Minibinder design against the putative regulatory protein HMPREF0554_1924

The target is the putative regulatory protein HMPREF0554_1924 from Leptotrichiaceae, possibly a single domain of it.

Target sequence: MKTLNIGFNNFVIDEHVISIIVPDTAPARRLREDAKNRDSLIDATAGRKTRAIIIMDNGFVILSAVNVETLIQRIEQNND

Starting binder: SERVERVARVMMRNLRNLQRFVERLAREAGGDEEGLERRRLYADVFRDQRESYPRILRRVIEREEEEEEEEEQ

Here is the predicted structure of the unmutated complex.
Amino acid sequence: MKTLNIGFNNFVIDEHVISIIVPDTAPARRLREDAKNRDSLIDATAGRKTRAIIIMDNGFVILSAVNVETLIQRIEQNND
Amino acid sequence: SERVERVARVMMRNLRNLQRFVERLAREAGGDEEGLERRRLYADVFRDQRESYPRILRRVIEREEEEEEEEEQ
């Protein structure tokens, strides 16, 4: 079981991550609001600027202050 | 460039997973309007993500080039 560090000592199970998206587009804002309305939004930014949105296979959406390319590189490192 | 190829494979895997998730939402909606609206939202997310990938991959390449320059010094 591999974990993905998403900042501030928060980890998710790598295999349950569907995708990691940039936060500042209209679809991303709608996704964030949808998840909030379904009580499925997790804020893992510790109050910092959101730099990535993480989509989980159970429908949860997680906000991270770690940028998208860094998170993708961490996933790539787990696959080695 | 082997690292860049591995990153690209992760990005393509994530894009395929998102496509499959959209398909799953469509099946689970069963004609329900709220479920179909959520499927459309995730389809928009998929398209937006696909369009952002060249920029994200370019940033990964730039970081690798910077690291190689630092190692050569």
């Amino acid at each position: 079981m591999k974990t993905l560090n998403i900042g501030f000592n928060n980890f998710v199970i790598d295999e349950h991550v569907i995708s990691i998206i940039v936060p500042d587009t209209a679809p991303a804002r709608r996704l964030r609001e949808d998840a909030k309305n379904r009580d499925s939004l997790i804020d893992a930014t510790a109050g910092r600027k959101t730099r990535a949105i993480i989509i989980m296979d159970n429908g949860f959406v997680i906000l991270s202050a770690v940028n998208v390319e860094t998170l993708i590189q961490r996933i790539e490192q787990n696959n080695d | 460039s082997e690292r860049v190829e591995r990153v690209a494979r992760v990005m393509m895997r994530n894009l395929r997973n998102l496509q499959r998730f959209v398909e799953r939402l469509a099946r689970e909606a069963g004609g329900d309007e709220e479920g179909l609206e959520r499927r459309r939202l995730y389809a928009d997310v998929f398209r937006d993500q696909r369009e952002s990938y060249p920029r994200i991959l370019r940033r990964v390449i730039e970081r690798e080039e910077e690291e190689e320059e630092e190692e050569e010094q």

All structures and outcomes here come from computation, and none rests on a measured affinity.

The first variant, Arg6Lys+Asn14Ala+Leu18Tyr in the binder's first helix, is predicted to bind worse than the starting design. Lys6 keeps a salt bridge to target Asp80 but loses the one to Glu76. Ala14 only grazes target Ser19, where asparagine rested, while Tyr18 extends from target Ile18 to Ser19 and Ile55. Binder Tyr53 also replaces Gln49 in hydrogen bonding to the backbone of target Ile20. No single substitution can be blamed. The starting design remains the parent, the best design so far, on which the next variant is built.

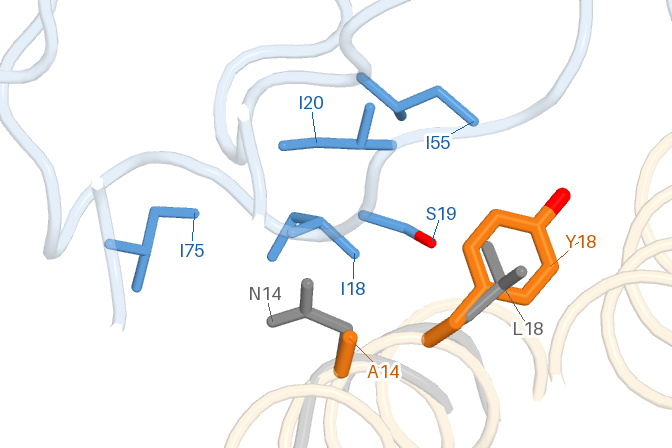
Leu18Tyr and Asn14Ala, with old side chains in gray and new ones in orange, beside target Ile18, Ser19, Ile20 and Ile55 in blue. The close-ups each come from a single predicted structure, whose polar contacts are dashed; some don't hold up in repeat predictions, and the text doesn't count them.

Arg6Met+Arg38Glu+Asp48Gly, spanning both binder helices, gives a large predicted loss. In the parent, Arg6 pairs with target Glu76 and Asp80, Arg38 lies against the target's own Arg38, and Asp48 hydrogen bonds to target Thr25. The variant cannot be placed reliably. Methionine cannot form salt bridges and glycine tends to destabilize helices, but the share of each substitution is unknown.

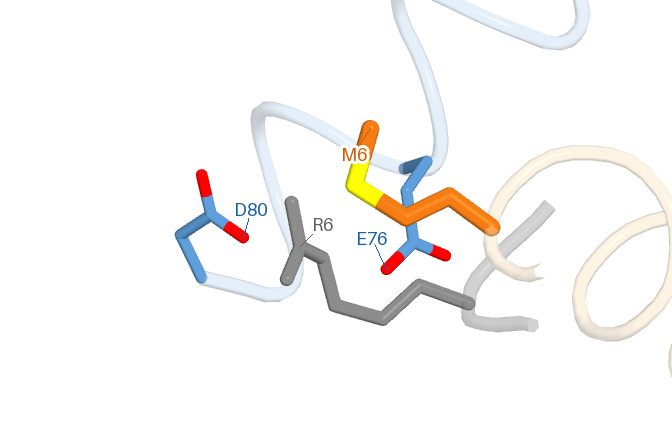
Arg6Met beside target Glu76 and Asp80.

With Val60Ala, in the second helix, the modelled interaction gets much weaker. Valine sits against Glu69 on a target helix, which alanine hardly reaches, and binder Arg6 loses its salt bridge to target Glu76. Valine's bulk may help seat the binder along that helix.

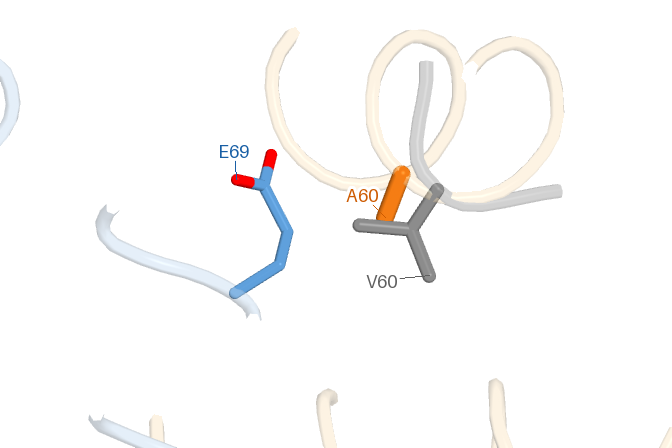
Val60Ala near target Glu69, with the old binder laid onto the new pose.

Arg38Glu alone, in the second helix, is a far poorer predicted binder. The parent's arginine lies close to target Arg38, so reversing its charge might seem helpful. However, glutamate gives up that packing and ends up near target Asp34, another like charge. Where a surface carries both charges, a reversal can simply exchange one repulsion for another.

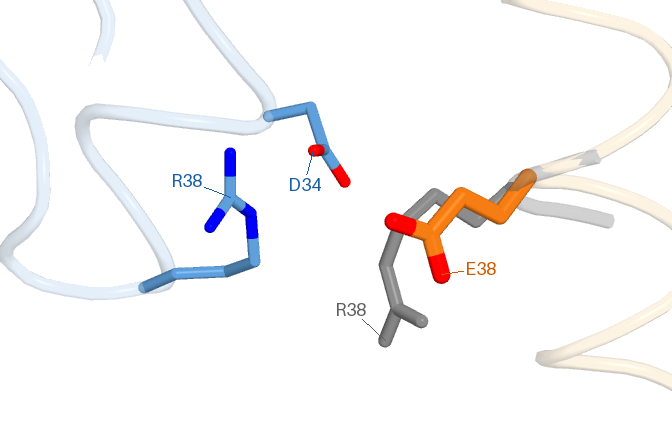
Binder Arg38Glu with target Asp34 and Arg38.

Asn14Asp+Tyr42Asp+Gln49Arg is predicted to bind much more weakly. In the parent, Asn14 touches target Ser19, while on the second helix Tyr42 covers target Leu31 and Gln49 bonds to the backbone of target Ile20. No dependable pose emerges for the variant. Each substitution charges a neutral contact residue, and the cost of burying charge is a plausible cause.

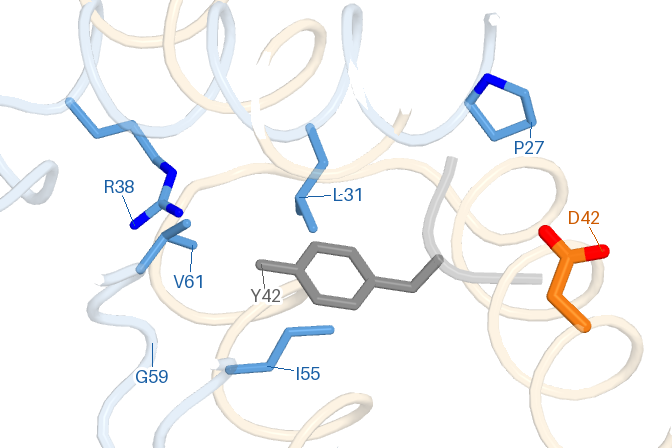
Tyr42Asp laid onto the parent's pose, near target Leu31, Ile55 and Val61.

Arg59Lys, in the second helix, leaves predicted binding essentially unchanged. Lysine still lies against target Glu69 but lacks arginine's salt bridge to it, which suggests that this ion pair contributes little. The parent is retained.

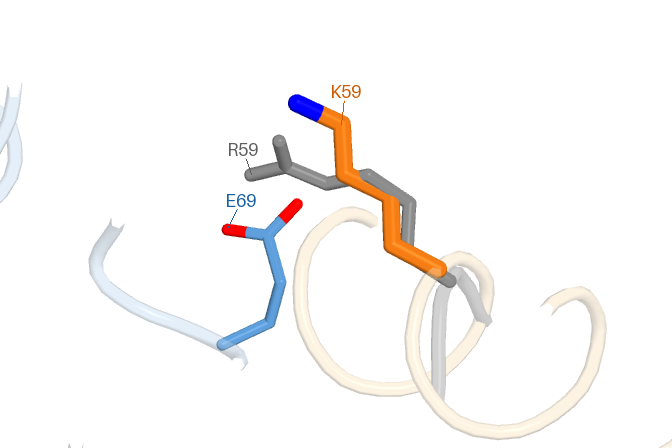
Arg59Lys next to target Glu69.

Gln49Arg by itself brings a large predicted loss. Glutamine's amide hydrogen bonds to the backbone of Ile20 in a target strand, whereas with arginine the binder has no well-defined placement. A longer, charged side chain probably fits poorly beside this largely nonpolar strand. This substitution alone could account for the loss in the earlier variant that contained it.

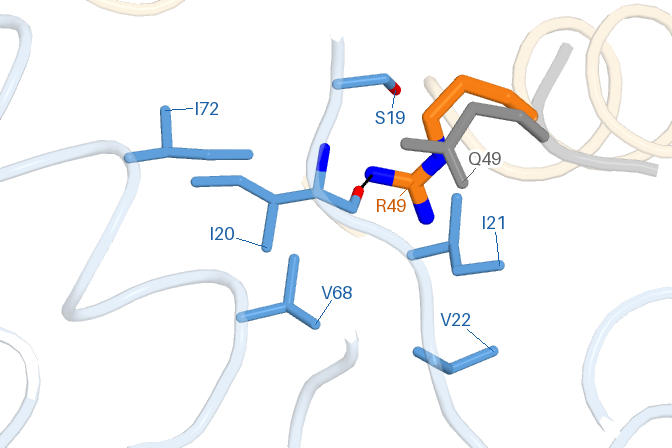
Gln49Arg among target Ser19, Ile20, Ile21, Val22 and Ile72.

One position earlier, Asp48Tyr is predicted to bind worse. Aspartate hydrogen bonds to Thr25 in a target loop and rests on target Pro27. Tyrosine touches target Val22 and Thr25 but gives up both the hydrogen bond and the proline contact. The added ring apparently does not repay the loss of a short, well-placed polar group.

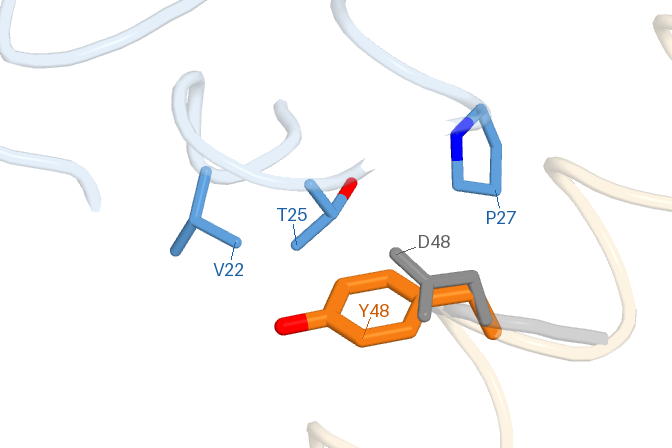
Asp48Tyr with target Val22, Thr25 and Pro27.

For Arg24Glu+Val45Lys+Arg63Lys, the modelled interaction gets far weaker. The parent's Arg24, in the first helix, bonds to the backbone of target Asp57. On the second helix, Val45 nestles among target Ile21, Pro27 and Leu31, and Arg63 bonds to target Thr70 and Gln73. The variant's pose is too uncertain to read. Lysine in valine's hydrophobic site is a natural suspect, though it is not tested alone.

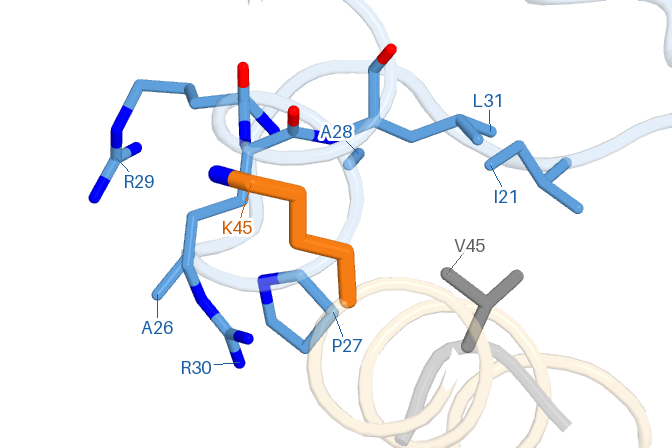
Val45Lys laid onto the parent's pose, near target Ile21, Pro27 and Leu31.

Tyr42Leu is a much poorer predicted binder. Tyrosine lies against Leu31 on a target helix, while leucine makes only glancing contact there. Binder Arg24 also loses its hydrogen bond to target Asp57. Hydrophobic character alone seems insufficient at this position, perhaps because leucine lacks the reach and flat face of a ring.

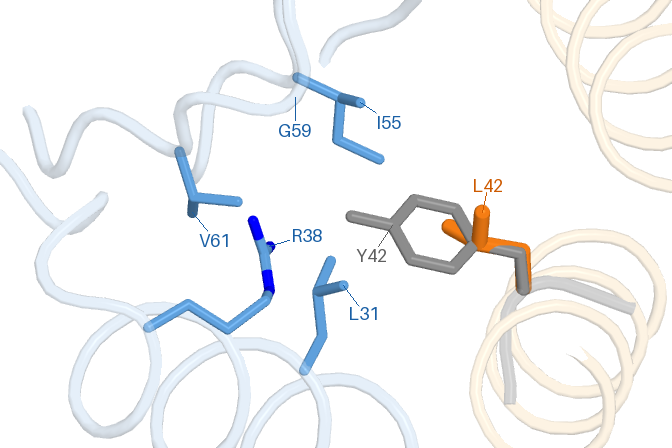
Tyr42Leu facing target Leu31, Ile55 and Val61.

With Tyr42Phe, predicted binding stays about level, and the parent is kept. Phenylalanine preserves the contact with target Leu31 and adds Ile55, while binder Glu34 gains a salt bridge to target Arg38. Set beside the leucine result, this suggests that the aromatic ring matters and the hydroxyl is dispensable.

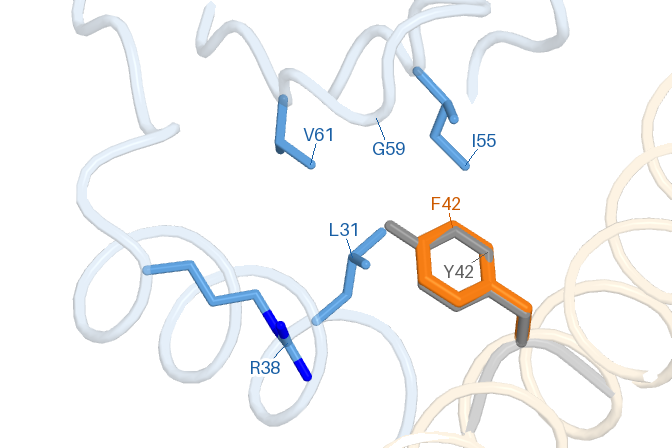
Tyr42Phe beside target Leu31, Arg38 and Ile55.

A large predicted loss follows from Tyr42Arg. The ring that covered target Leu31 is gone, and no trustworthy complex is obtained. Arginine has ample length, but it would bring a positive charge to a nonpolar patch bordered by target Arg38. This again fits a preference for an uncharged aromatic residue.

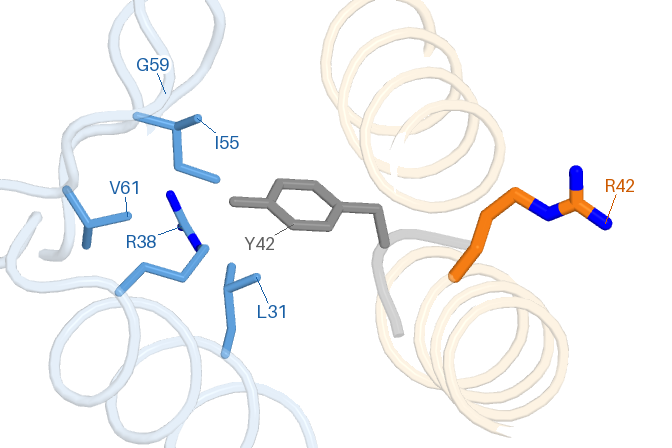
Tyr42Arg with target Leu31, Arg38, Ile55 and Val61.

Phe21Met+Leu41Met+Val45Ala is predicted to bind more weakly. On the first helix, Met21 loses phenylalanine's contacts with target Ile18 and Asp57 and just brushes Met56. On the second, Met41 keeps leucine's contacts with target Arg30, Leu31 and Asp34, but Ala45 loses target Ile21 and scarcely meets Pro27 and Leu31. Thinner packing at binder position 21 or 45 may be responsible, although the effects cannot be separated.

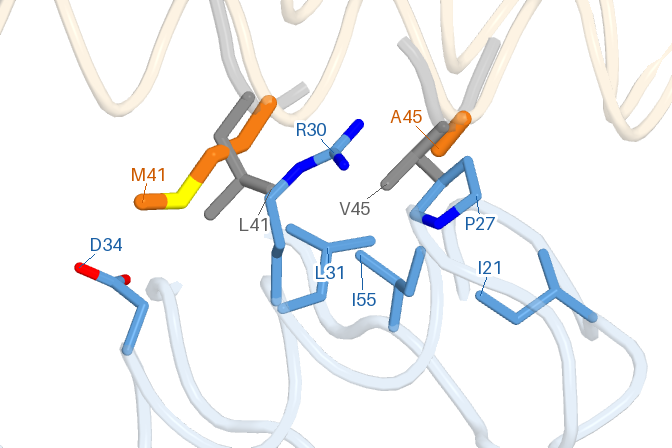
Leu41Met and Val45Ala against target Ile21, Pro27, Arg30, Leu31 and Asp34.

Arg59Tyr gives a predicted loss. Tyrosine stays against target Glu69 without forming a salt bridge. Lysine did the same at no evident cost, so the contacts do not explain the difference. Possibly a positive charge near this glutamate helps even without a direct ion pair.

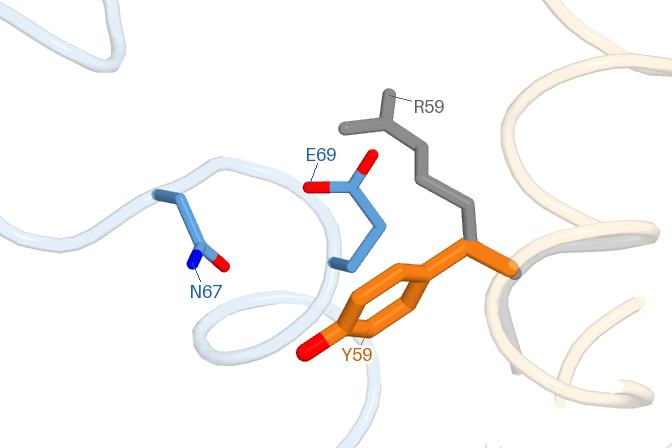
Arg59Tyr near target Asn67 and Glu69.

Asn14His, in the first helix, is predicted to bind much more tightly and becomes the new parent. Asparagine rested only on target Ser19, whereas histidine spans Ile18, Ser19 and Ile20 of that strand. Binder Asn17 gains a hydrogen bond to the backbone of target Ile18, and binder Leu18 now reaches target Ser19. The flat, polar ring appears to settle the helix along the strand, outweighing a lost salt bridge between binder Arg13 and target Asp14.

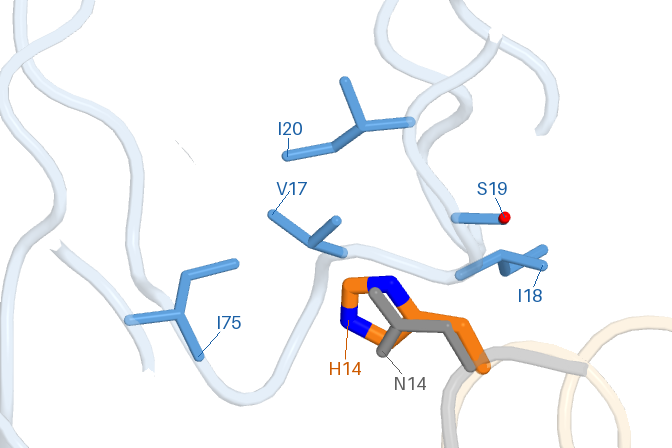
Asn14His alongside target Val17, Ile18, Ser19 and Ile20.

Made on the His14 parent, Arg6Asn+Val45Trp+Arg63Leu is predicted to bind far worse. It removes the arginines that pair with target Glu76 and hydrogen bond to target Thr70, and puts a very large ring where valine fitted against target Ile21, Pro27 and Leu31. Crowding is plausible, but with no reliable pose and several substitutions the cause stays open.

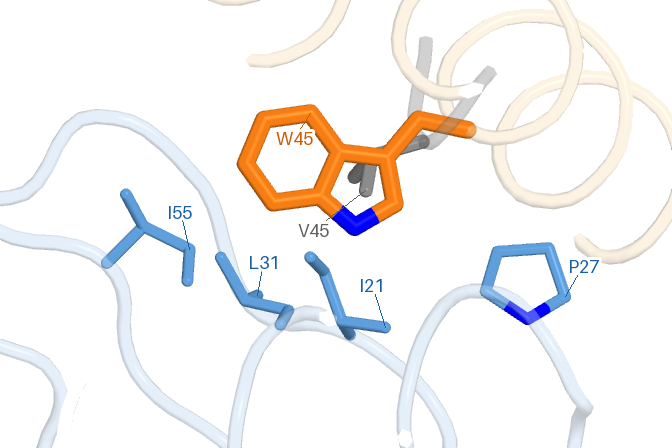
Val45Trp among target Ile21, Pro27, Leu31 and Ile55.

The modelled interaction gets weaker with Leu41Phe. Like leucine, phenylalanine contacts target Arg30, Leu31 and Asp34, and binder Glu37 even gains a salt bridge to target Arg30. Farther along the binder helix, however, Val45 loses target Leu31 and Asp48 lets go of target Thr25. The larger side chain may shift the helix enough to disturb the loop contact.

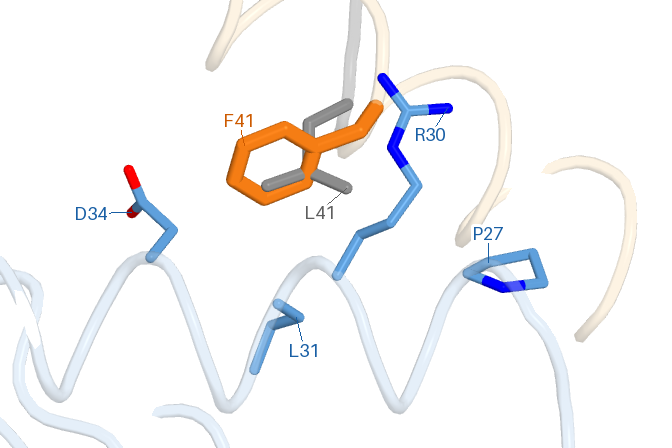
Leu41Phe against target Pro27, Arg30, Leu31 and Asp34.

Phe21Leu+Arg63Gln+Glu64Ala is a better predicted binder and takes over as parent, with His14 retained. Gln63 hydrogen bonds to target Thr70 and Gln73, where arginine in the His14 parent bonded only to Thr70. Ala64 lightly touches target Gln73, replacing a glutamate with no persistent contact. Nearby, binder Glu67 gains a hydrogen bond to target Gln73, and binder Val60 reaches target Ile72.

In exchange, Leu21 only skims target Ile18, on which phenylalanine rested, and binder Val10, Arg24 and Val45 lose contacts with target Ile72, Asp57 and Leu31, respectively. A closer fit around target Gln73 may drive the gain, but the credit belongs to the substitutions as a group.

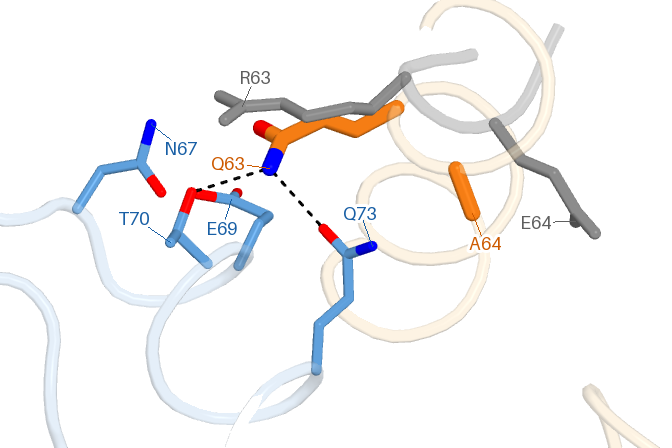
Arg63Gln and Glu64Ala near target Glu69, Thr70 and Gln73.

Arg40Gln+Leu41Tyr+Ile56Leu, all in the second helix, yields a predicted loss. Gln40 drops arginine's faint contact with target Arg30, Tyr41 keeps leucine's packing and adds a hydrogen bond to target Asp34, and Leu56 sits more firmly on target Glu69. Yet binder Arg38 leaves target Arg38, binder Asp44 loses its salt bridge to target Arg30, and binder Asp48 loses its bond to target Thr25. That last change echoes Leu41Phe, suggesting that a ring at position 41 disturbs the fit farther along.

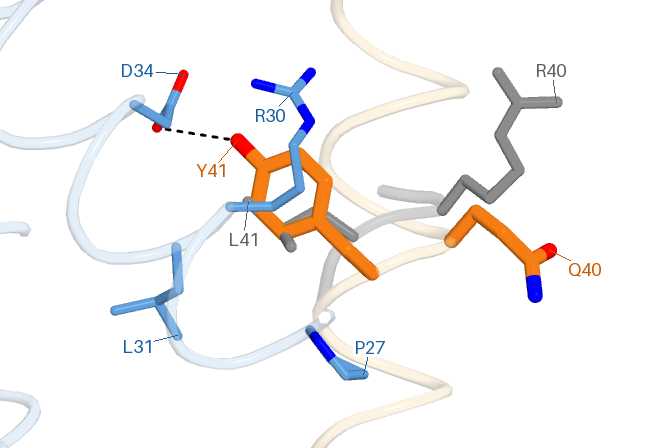
Leu41Tyr and Arg40Gln beside target Pro27, Arg30, Leu31 and Asp34.

The best design overall carries Asn14His+Phe21Leu+Arg63Gln+Glu64Ala. Its interface is modelled with confidence, and it is predicted to bind far better than the starting design.

Final binder: SERVERVARVMMRHLRNLQRLVERLAREAGGDEEGLERRRLYADVFRDQRESYPRILRRVIEQAEEEEEEEEQ

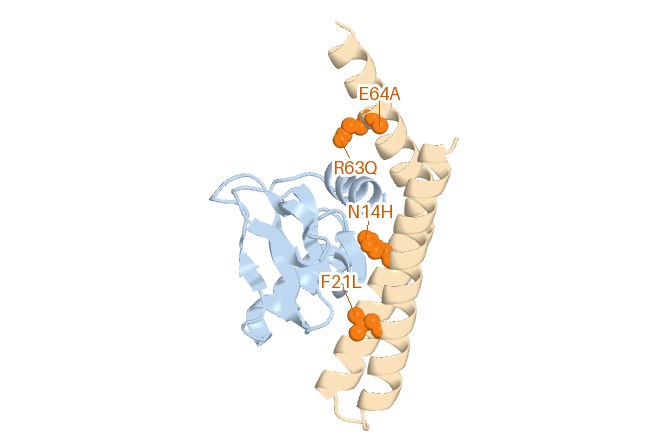
The whole final complex, with the target in pale blue, the binder in pale orange and side chains that differ from the start as orange spheres.

Along the target strand from Ile18 to Ile20, the predictions favor histidine at binder position 14, the clearest single gain, and glutamine at 49 to bond to the backbone. Over the target's nonpolar patch around Ile21, Pro27 and Leu31, they favor tyrosine or phenylalanine at binder position 42, a medium-sized aliphatic residue such as leucine at 41, and probably valine at 45, which is changed only in combinations. Binder Asp48 supplies a short polar link to target Thr25.

Along the target helix from Glu69 to Glu76, the predictions favor valine at binder position 60, a positive residue at 59, and Gln63 with Ala64, supported only as a set with Leu21. Binder Arg6 keeps its salt bridge to target Glu76, though its own contribution is never isolated.

The predictions disfavor arginine at binder position 42 or 49, leucine at 42, glutamate at 38, alanine at 60, and aromatic rings at 41, 48 or 59. A new contact is best judged together with whatever it displaces elsewhere in the interface.